# Nanobody design against the bacterial divalent-cation tolerance protein CutA

Target, CutA: MDYIQVMTTVPKREDAERISKELLKKRLAACIQFFEVRSLYWWEGKVEESSEYLLLIKTKSKVYGELEKEILSLHPYETPEIIAVPIRGGFSGYLSWIDGEVK

Starting nanobody, numbered sequentially along the chain: QVQLQESGGGTVQPGGSLKLSCSAAPENIISFKVAGWFRQAPGQEREFVAGILKRNGYTYYADSVKGRFTISRDNAMNAVYLQMNSVKAEDTAVYYCAAGRTGFGRHIFRYFDYWGQGTQVTVSS

Structure prediction before any mutation:
């Protein structure tokens, strides 16, 4: 069983809350944490800076395709950041809990 | 060169309604990844009003117009609309249609490539 943390950024706290609630309702994630970040990125030859909310989504690889599709349907950006990193280790009780809560 | 054209501006009483329309040529307005409305009152900077994404139809509104204005896209009419309801004196401004060709970005409405000439909306009794 491969566990992953999926990450996406949104402009407002309300966006983070809305997306989080829908993903949890559909059992596409076990736990979602989010917090404000500063984002620096290249845009049209310049470095831009803005404040955003970063979501940390605990789930399993099996549902990634459906998870990505759901994030896209709810996301306020046309080309949002959606990336996944593997969870190479963790407390087994927590990982088993993720498996049990996610469809 | 793509040109945007607004229509539907005019004078409206406080509490009334007005519908603005935007089209583009030679490329259709519905082909752009983002479309939106901005406004500029005399002596003020241009401000964002509303926007709509092509990919999923997501709509975005300035706080000052939430619940009163609705942006929509009509593929059959090849148009983007701004329905203005419950208008206030503060809504008096020149309204600009805007559109963007690229969908990349953290703030969808930051980088509009094309702008219309503007249409005057005046709220007066």
């Amino acid at each position: 069983m491969d566990y992953i943390q999926v990450m996406t950024t949104v402009p407002k706290r309300e966006d983070a809350e809305r997306i989080s609630k829908e993903l949890l309702k559909k059992r596409l994630a076990a736990c979602i944490q989010f917090f404000e970040v500063r984002s620096l990125y290249w845009w049209e030859g310049k470095v831009e800076e803005s404040s955003e909310y970063l979501l940390l989504i605990k789930t399993k690889s099996k549902v990634y395709g459906e998870l990505e599709k759901e994030i896209l349907s709810l996301h306020p950006y046309e080309t949002p950041e959606i990336i996944a990193v593997p969870i190479r280790g963790g407390f087994s009780g927590y990982l088993s809990w993720i498996d049990g809560e996610v469809k | 060169q793509v040109q945007l054209q607004e229509s539907g501006g005019g004078t409206v009483q406080p509490g009334g309604s007005l519908k603005l329309s935007c089209s583009a040529a030679p490329e259709n307005i519905i082909s752009f990844k983002v479309a939106g409305w901005f406004r500029q009152a005399p002596g003020q900077e241009r401000e964002f009003v509303a926007g709509i994404l092509k990919r999923n139809g997501y709509t975005y509104y300035a706080d000052s117009v939430k619940g009163r204005f609705t942006i929509s896209r009509d593929n059959a009419m090849n148009a983007v609309y701004l329905q203005m309801n419950s208008v206030k004196a503060e809504d008096t401004a020149v309204y600009y249609c805007a559109a963007g060709r690229t969908g990349f970005g953290r703030h969808i409405f930051r980088y509009f490539d094309y702008w219309g000439q503007g249409t005057q909306v005046t709220v007066s009794s």

Nothing here is measured: all structures and binding effects are computed predictions.

Step 1. With F104Y and G105F in CDR3 of the starting binder, predicted binding is essentially unchanged, and neither replacement is kept. Tyr104 rests against the target's Trp43 just as phenylalanine does. Phe105 lies against the target's Tyr77, which glycine only grazes, and the binder's Tyr111 adds contacts with target Trp43 and Glu44. The extra contact brings no net benefit.

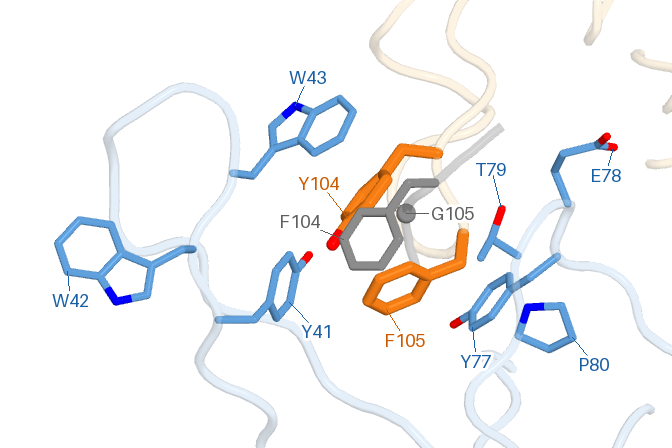
F104Y and G105F near target Trp43, Tyr77 and Thr79, with old side chains gray, new ones orange and target residues blue. Only one of the repeated predictions is pictured each time, with dashes for its possible hydrogen bonds; the description keeps to bonds found in a majority of the models.

Step 2. Pairing T102V with G105F, again in CDR3, leaves predicted affinity about level, so the starting design stays. Valine gives up threonine's faint contact with the target's Trp43, while Phe105 now settles against target Trp43 and Thr79. The ring finds different partners in the two variants, which suggests room here but no specific pocket.

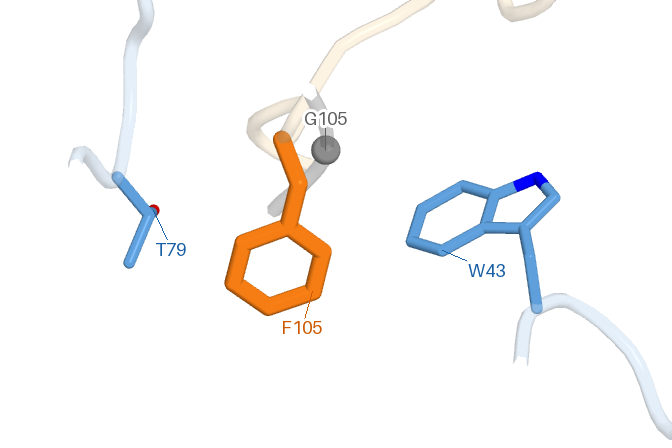
G105F with target Trp43 and Thr79.

Step 3. N56S and Y60W in CDR2, with R106M in CDR3, give a poorer predicted binder and are dropped. The model cannot place this variant reliably, so only the original contacts offer clues. Binder Arg106 forms salt bridges with the target's Glu52 and Glu81 and a hydrogen bond to its Thr9, which methionine cannot reproduce. Serine may be too short for Asn56's hydrogen bonds to the target backbone at Leu72 and His75. Binder Tyr60 has no lasting contact to lose.

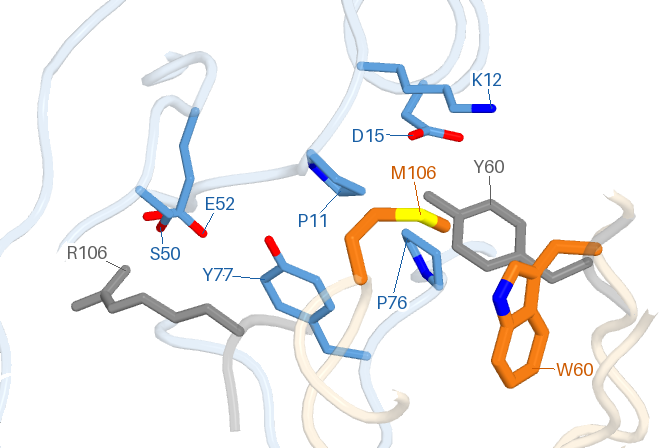
R106M and Y60W, superimposed on the earlier design's pose, with target Lys12, Asp15, Glu52 and Tyr77.

Step 4. The combination of L53F in CDR2 and Y111I in CDR3 is computed to be unfavorable and is set aside. The variant's position on the target is uncertain. Binder Leu53 sits against target Pro76 and Tyr77, where a rigid ring may fit badly, and isoleucine removes the aromatic face that Tyr111 presents to the target's Trp43. Either could be responsible.

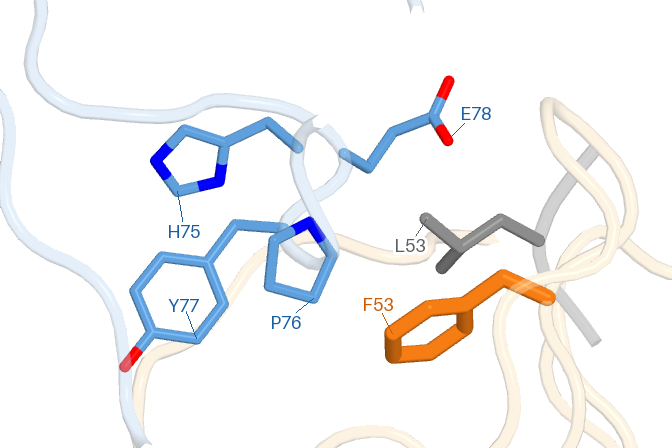
L53F beside target Pro76, Tyr77 and Glu78.

Step 5. After R55L in CDR2 and G103R in CDR3, predicted binding is weaker, and the starting design remains the best design so far. No dependable pose emerges. Binder Arg55 donates hydrogen bonds to the target backbone at Leu72, Tyr77 and Glu78, which a leucine side chain cannot do. Gly103 bonds through its own backbone to the target's Thr79, a close approach that arginine might obstruct.

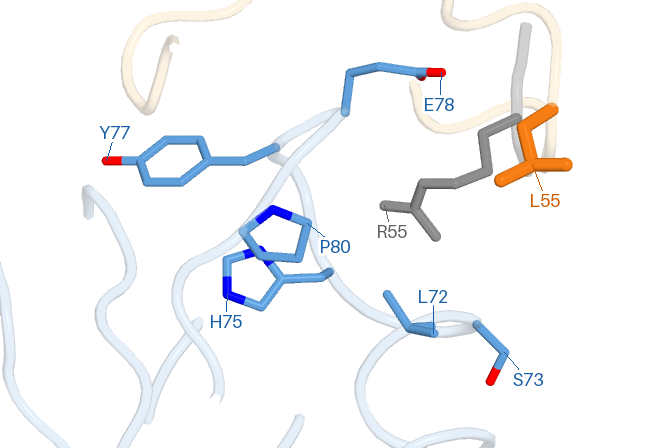
R55L, overlaid on the earlier design's pose, with target Leu72, Tyr77 and Glu78.

Step 6. I29L in CDR1 and I108T in CDR3 are predicted to boost binding, and both enter the best design so far. Neither isoleucine engages the target, nor does Leu29, but Thr108 hydrogen-bonds to the backbone of the target's Glu78. Binder Gly105 also gains a backbone bond with target Thr79, and binder His107 a bond to target Glu48, while the links from Tyr58 to target Arg18 and from Arg106 to target Glu81 disappear. The new hydroxyl is the likelier cause, although it is not tested alone.

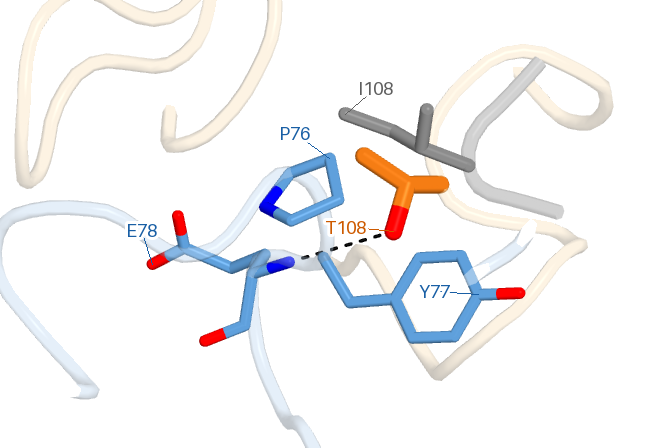
I108T with target Pro76, Tyr77 and Glu78.

Step 7. With N56D in CDR2 and G103S and T108I in CDR3, predicted affinity is much lower, and all are discarded. The complex cannot be modelled with confidence. Aspartate lacks the amide donor that suits binder Asn56 to the target's backbone carbonyls at Leu72 and His75. Isoleucine removes the hydroxyl bond to target Glu78, and Ser103 may disturb the backbone pairing with target Thr79.

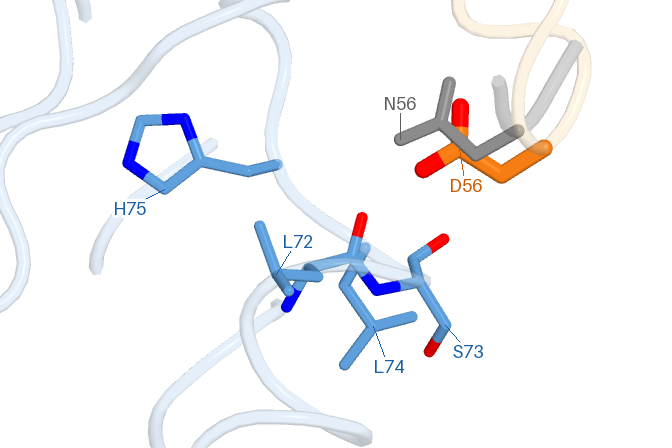
N56D, placed on the earlier design's pose, with target Leu72, Ser73 and His75.

Step 8. The CDR2 pair N56F and Y58E makes a far poorer predicted binder and is not kept. Its pose is unresolved. Phenylalanine cannot supply Asn56's hydrogen bonds to the target backbone. Binder Tyr58 leans on the target's Pro76 and bonds to its Asp15, so glutamate both removes the ring and could bring like charges together.

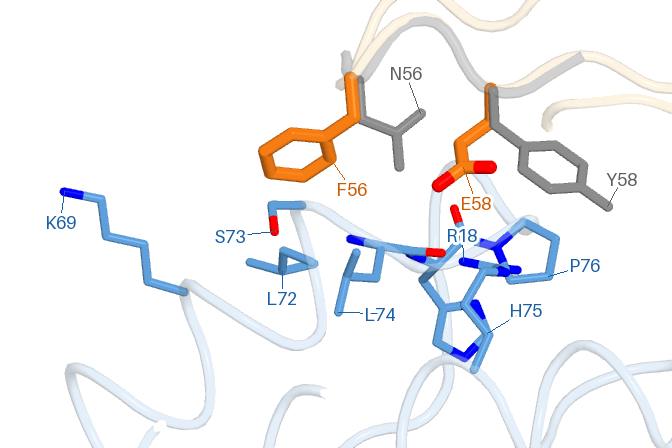
N56F and Y58E, set on the earlier design's pose, with target Leu72, Ser73, His75 and Pro76.

Step 9. When T102G, R110E and Y111K are made in CDR3, predicted binding is much stronger, and this becomes the best design so far. Lys111 lies along the target's Trp43 and forms a salt bridge with its Glu44, which tyrosine only brushes. Position 110 trades a salt bridge with target Glu48 for a hydrogen bond to Trp43. Position 102 makes no lasting contact either way, though glycine may let the loop resettle. Elsewhere, binder Arg55, Phe104 and Arg106 gain contacts with target His75, Tyr41 and Pro11 respectively, while Leu53, Tyr58 and Gly103 lose theirs with target Tyr77, Asp15 and Thr79. With so much rearrangement, no single replacement can take the credit.

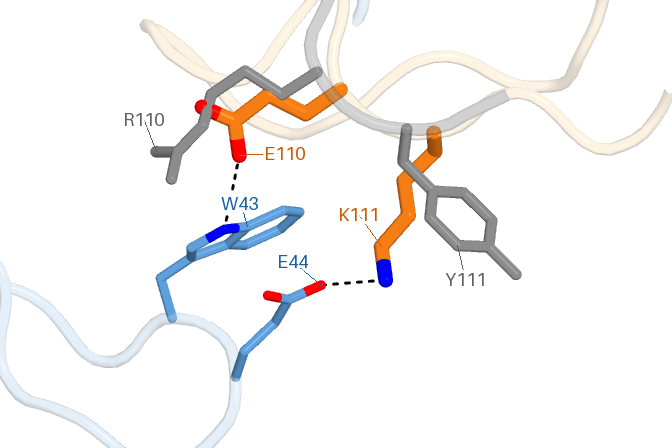
Y111K and R110E with target Trp43 and Glu44, the earlier binder superimposed on the variant's pose.

Step 10. L53K and Y58L, both in CDR2, are predicted to diminish binding sharply and are left behind. The model finds no convincing placement. Binder Leu53 now rests against the target's Glu78, so lysine might seem a natural partner, but any attraction is evidently insufficient in this pair. Leucine at 58 also removes the flat ring that covers target Pro76.

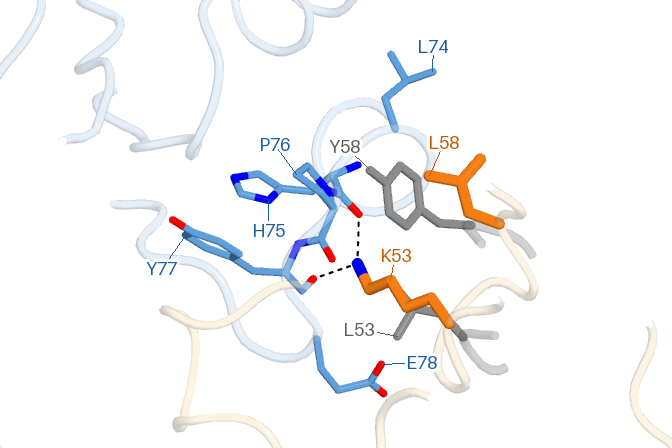
L53K and Y58L with target Pro76, Tyr77 and Glu78.

Step 11. K33R in CDR1, with L53M and Y58D in CDR2, is computed to be strongly unfavorable, so the step 9 design stands. The binding pose is again doubtful. Binder Lys33 and Leu53 both touch the target's Glu78, and their replacements change shape while preserving general chemistry. Aspartate is the most drastic change, putting a short, charged group in place of the ring against target Pro76, though its share of the loss is unknown.

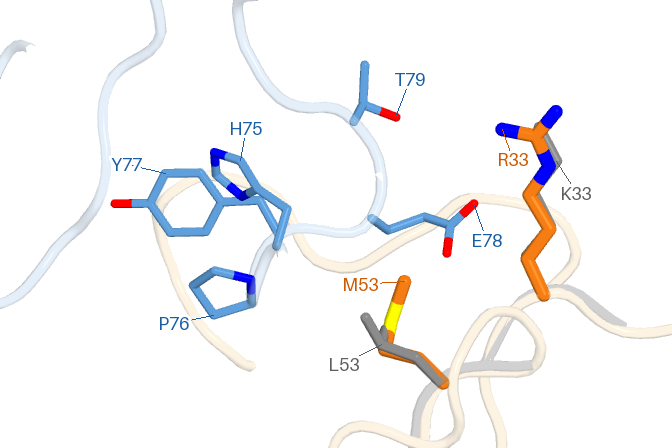
L53M and K33R, overlaid on the earlier design's pose, with target Pro76, Tyr77 and Glu78.

Step 12. G103V, F104L and E110R in CDR3 give much lower predicted affinity and are not carried forward. Binder Phe104 contacts the target's Tyr41, Trp43 and Thr79, whereas leucine only skims Trp43. The restored Arg110 loses the hydrogen bond to Trp43 without recovering its salt bridge to target Glu48, and Val103 adds no firm contact. Binder Gly105 loses its backbone bond with target Thr79, and Arg106 its bond to target Pro11, despite new contacts with Tyr41 and Glu52. The loop appears to sit less snugly.

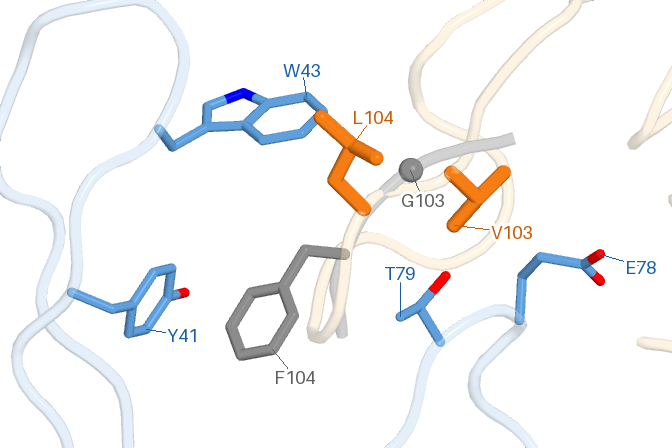
F104L and G103V with target Tyr41, Trp43, Glu78 and Thr79.

Step 13. With G103S and H107L in CDR3, predicted binding is far weaker, and both are dropped. No trustworthy complex is obtained. Binder His107 hydrogen-bonds to the target's Tyr41 and Trp43 while nestling against them and Glu48. Leucine offers bulk without the polar ring that suits those side chains. Gly103 touches the target only lightly here, but its flexibility may matter.

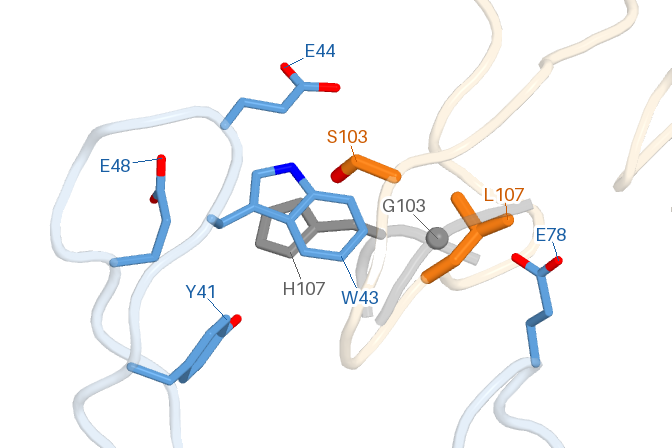
H107L and G103S with target Tyr41, Trp43, Glu48 and Glu78.

Step 14. The CDR3 replacements R106Q, T108V and K111N are predicted to diminish binding greatly and are not adopted. Binder Arg106 hydrogen-bonds to the target's Ser50 and to its backbone at Pro11 and Ser51, whereas the shorter glutamine keeps only contact with Tyr77. Valine has threonine's shape without its hydroxyl, and loses the bond to the target's Glu78 backbone. Asn111 still meets target Trp43 but has no charge to pair with Glu44. Each replacement removes polar contacts, which plausibly explains the loss.

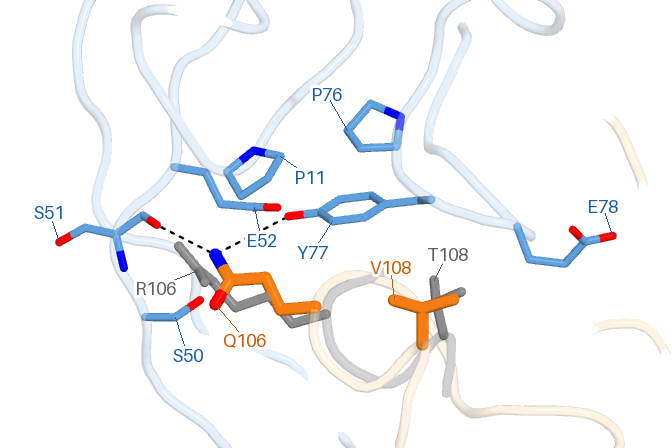
R106Q and T108V with target Pro11, Ser50, Tyr77 and Glu78.

Step 15. R55Y in CDR2, together with G105I and H107V in CDR3, yields a much poorer predicted binder, leaving the best design so far unchanged. The variant has no well-defined pose. Tyrosine cannot match Arg55's bonds to the target backbone at Leu72, His75, Tyr77 and Glu78, or its salt bridge with Glu78. Valine removes His107's bonds to target Tyr41 and Trp43. Isoleucine might disturb Gly105's backbone pairing with target Thr79, although the starting design tolerates phenylalanine there.

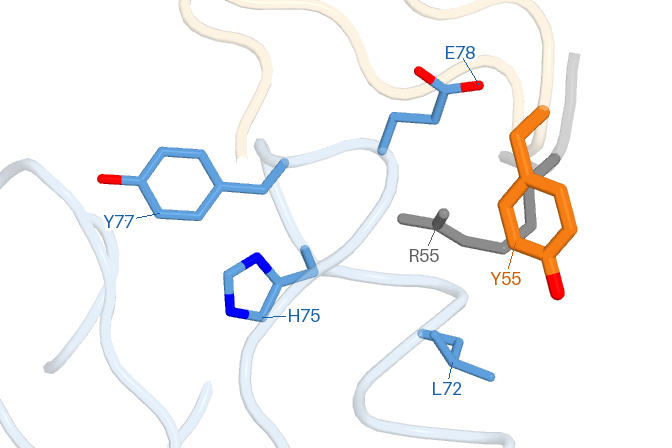
R55Y with target Leu72, His75, Tyr77 and Glu78.

Step 16. For L53N and N56D in CDR2 with R106V in CDR3, predicted affinity is far lower, and none is retained. The model cannot settle on a placement. Aspartate would face the target backbone at Leu72, Ser73 and His75 without Asn56's donor group. Valine is short and nonpolar where Arg106 reaches target Pro11 and Ser50, and Asn53 alters the surface that meets target Glu78.

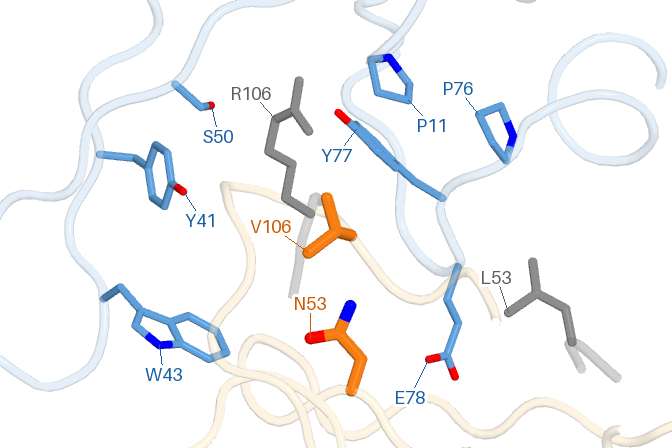
R106V and L53N, superimposed on the earlier design's pose, with target Pro11, Ser50, Tyr77 and Glu78.

Step 17. G57D in CDR2 with F104Y in CDR3 is computed to be favorable, and both join the best design so far. Position 57 stays out of steady contact, and Tyr104 meets the same target residues as phenylalanine: Tyr41, Trp43 and Thr79. Binder Lys33 takes over the salt bridge to target Glu78 from Arg55, Gly103 gains backbone bonds to target Glu78 and Thr79, and Lys111 leaves target Trp43. The replaced residues' own contacts do not explain the gain. F104Y is also part of the neutral pair in step 1, so the benefit may depend on context or on Asp57.

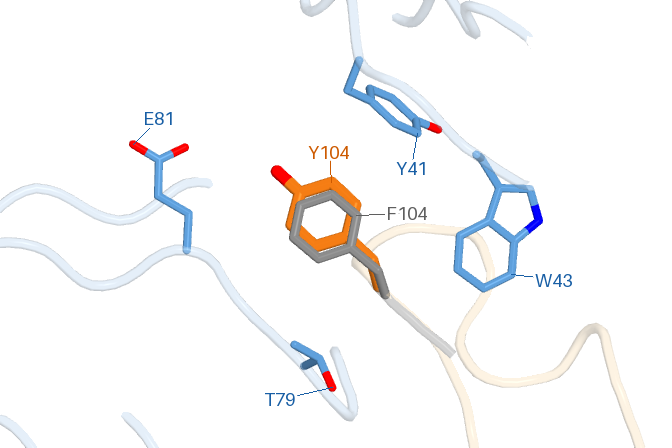
F104Y with target Tyr41, Trp43, Thr79 and Glu81.

Step 18. With G102H and Y104I in CDR3, predicted binding is much weaker, and neither is kept. The pose becomes unreliable. Isoleucine removes the ring spanning the target's Tyr41, Trp43 and Thr79, echoing the leucine in step 12. Histidine may also crowd the loop where Gly102 passes close to target Glu78.

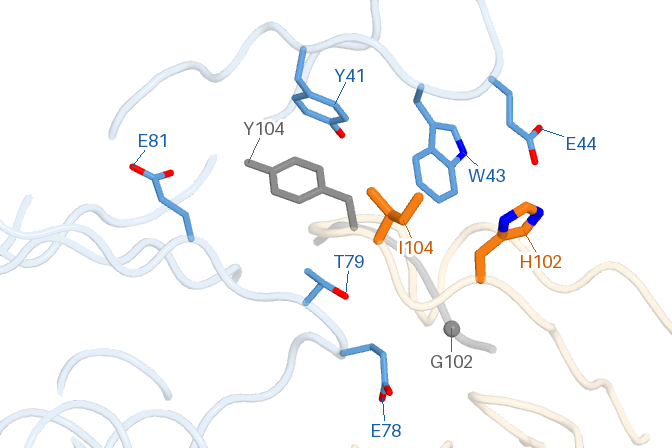
Y104I and G102H with target Tyr41, Trp43, Glu78 and Thr79.

The best design overall comes from step 17 and carries I29L, G57D, T102G, F104Y, I108T, R110E and Y111K. It is a far better predicted binder than the start, and its interface is modelled with confidence.

Final nanobody: QVQLQESGGGTVQPGGSLKLSCSAAPENLISFKVAGWFRQAPGQEREFVAGILKRNDYTYYADSVKGRFTISRDNAMNAVYLQMNSVKAEDTAVYYCAAGRGGYGRHTFEKFDYWGQGTQVTVSS

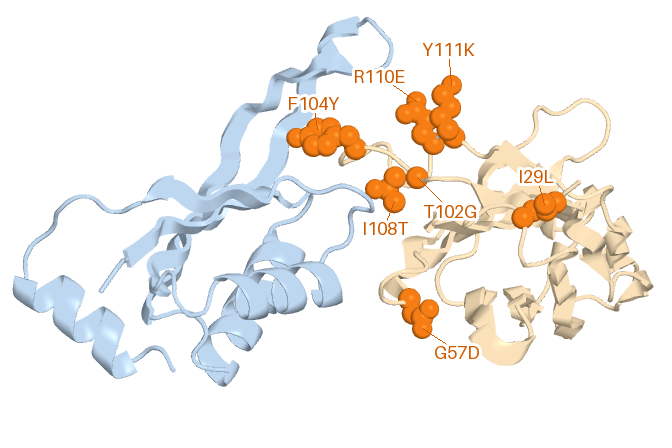
The whole final complex, with the target pale blue, the binder pale orange and side chains that differ from the start as orange spheres.

The predictions favor a binder that hydrogen-bonds to CutA's exposed backbone from Leu72 to Thr79. Binder Arg55, Asn56 and Thr108 supply side-chain donors, and Gly103 and Gly105 contribute their main chain. Around that stretch, the favored design keeps Lys33 and Leu53 against target Glu78 and the Tyr58 ring over target Pro76.

At the target's Tyr41 and Trp43, the predictions favor an aromatic residue at binder position 104 and a polar ring, histidine, at 107. Arg106 provides the long donor that reaches target Pro11, Ser50 and Ser51. The combination of Gly102, Glu110 and Lys111 brings the largest predicted gain, with lysine pairing with target Glu44, even though Glu110 lies near that same negative charge.

The patterns to avoid are removing the donors at binder positions 55, 56, 106 or 107, replacing the rings at 58 or 104 with nonaromatic side chains, and substituting Leu53 or Gly103. Every step changes several residues at once, so these preferences are inferred from combinations, and none is established for a single position.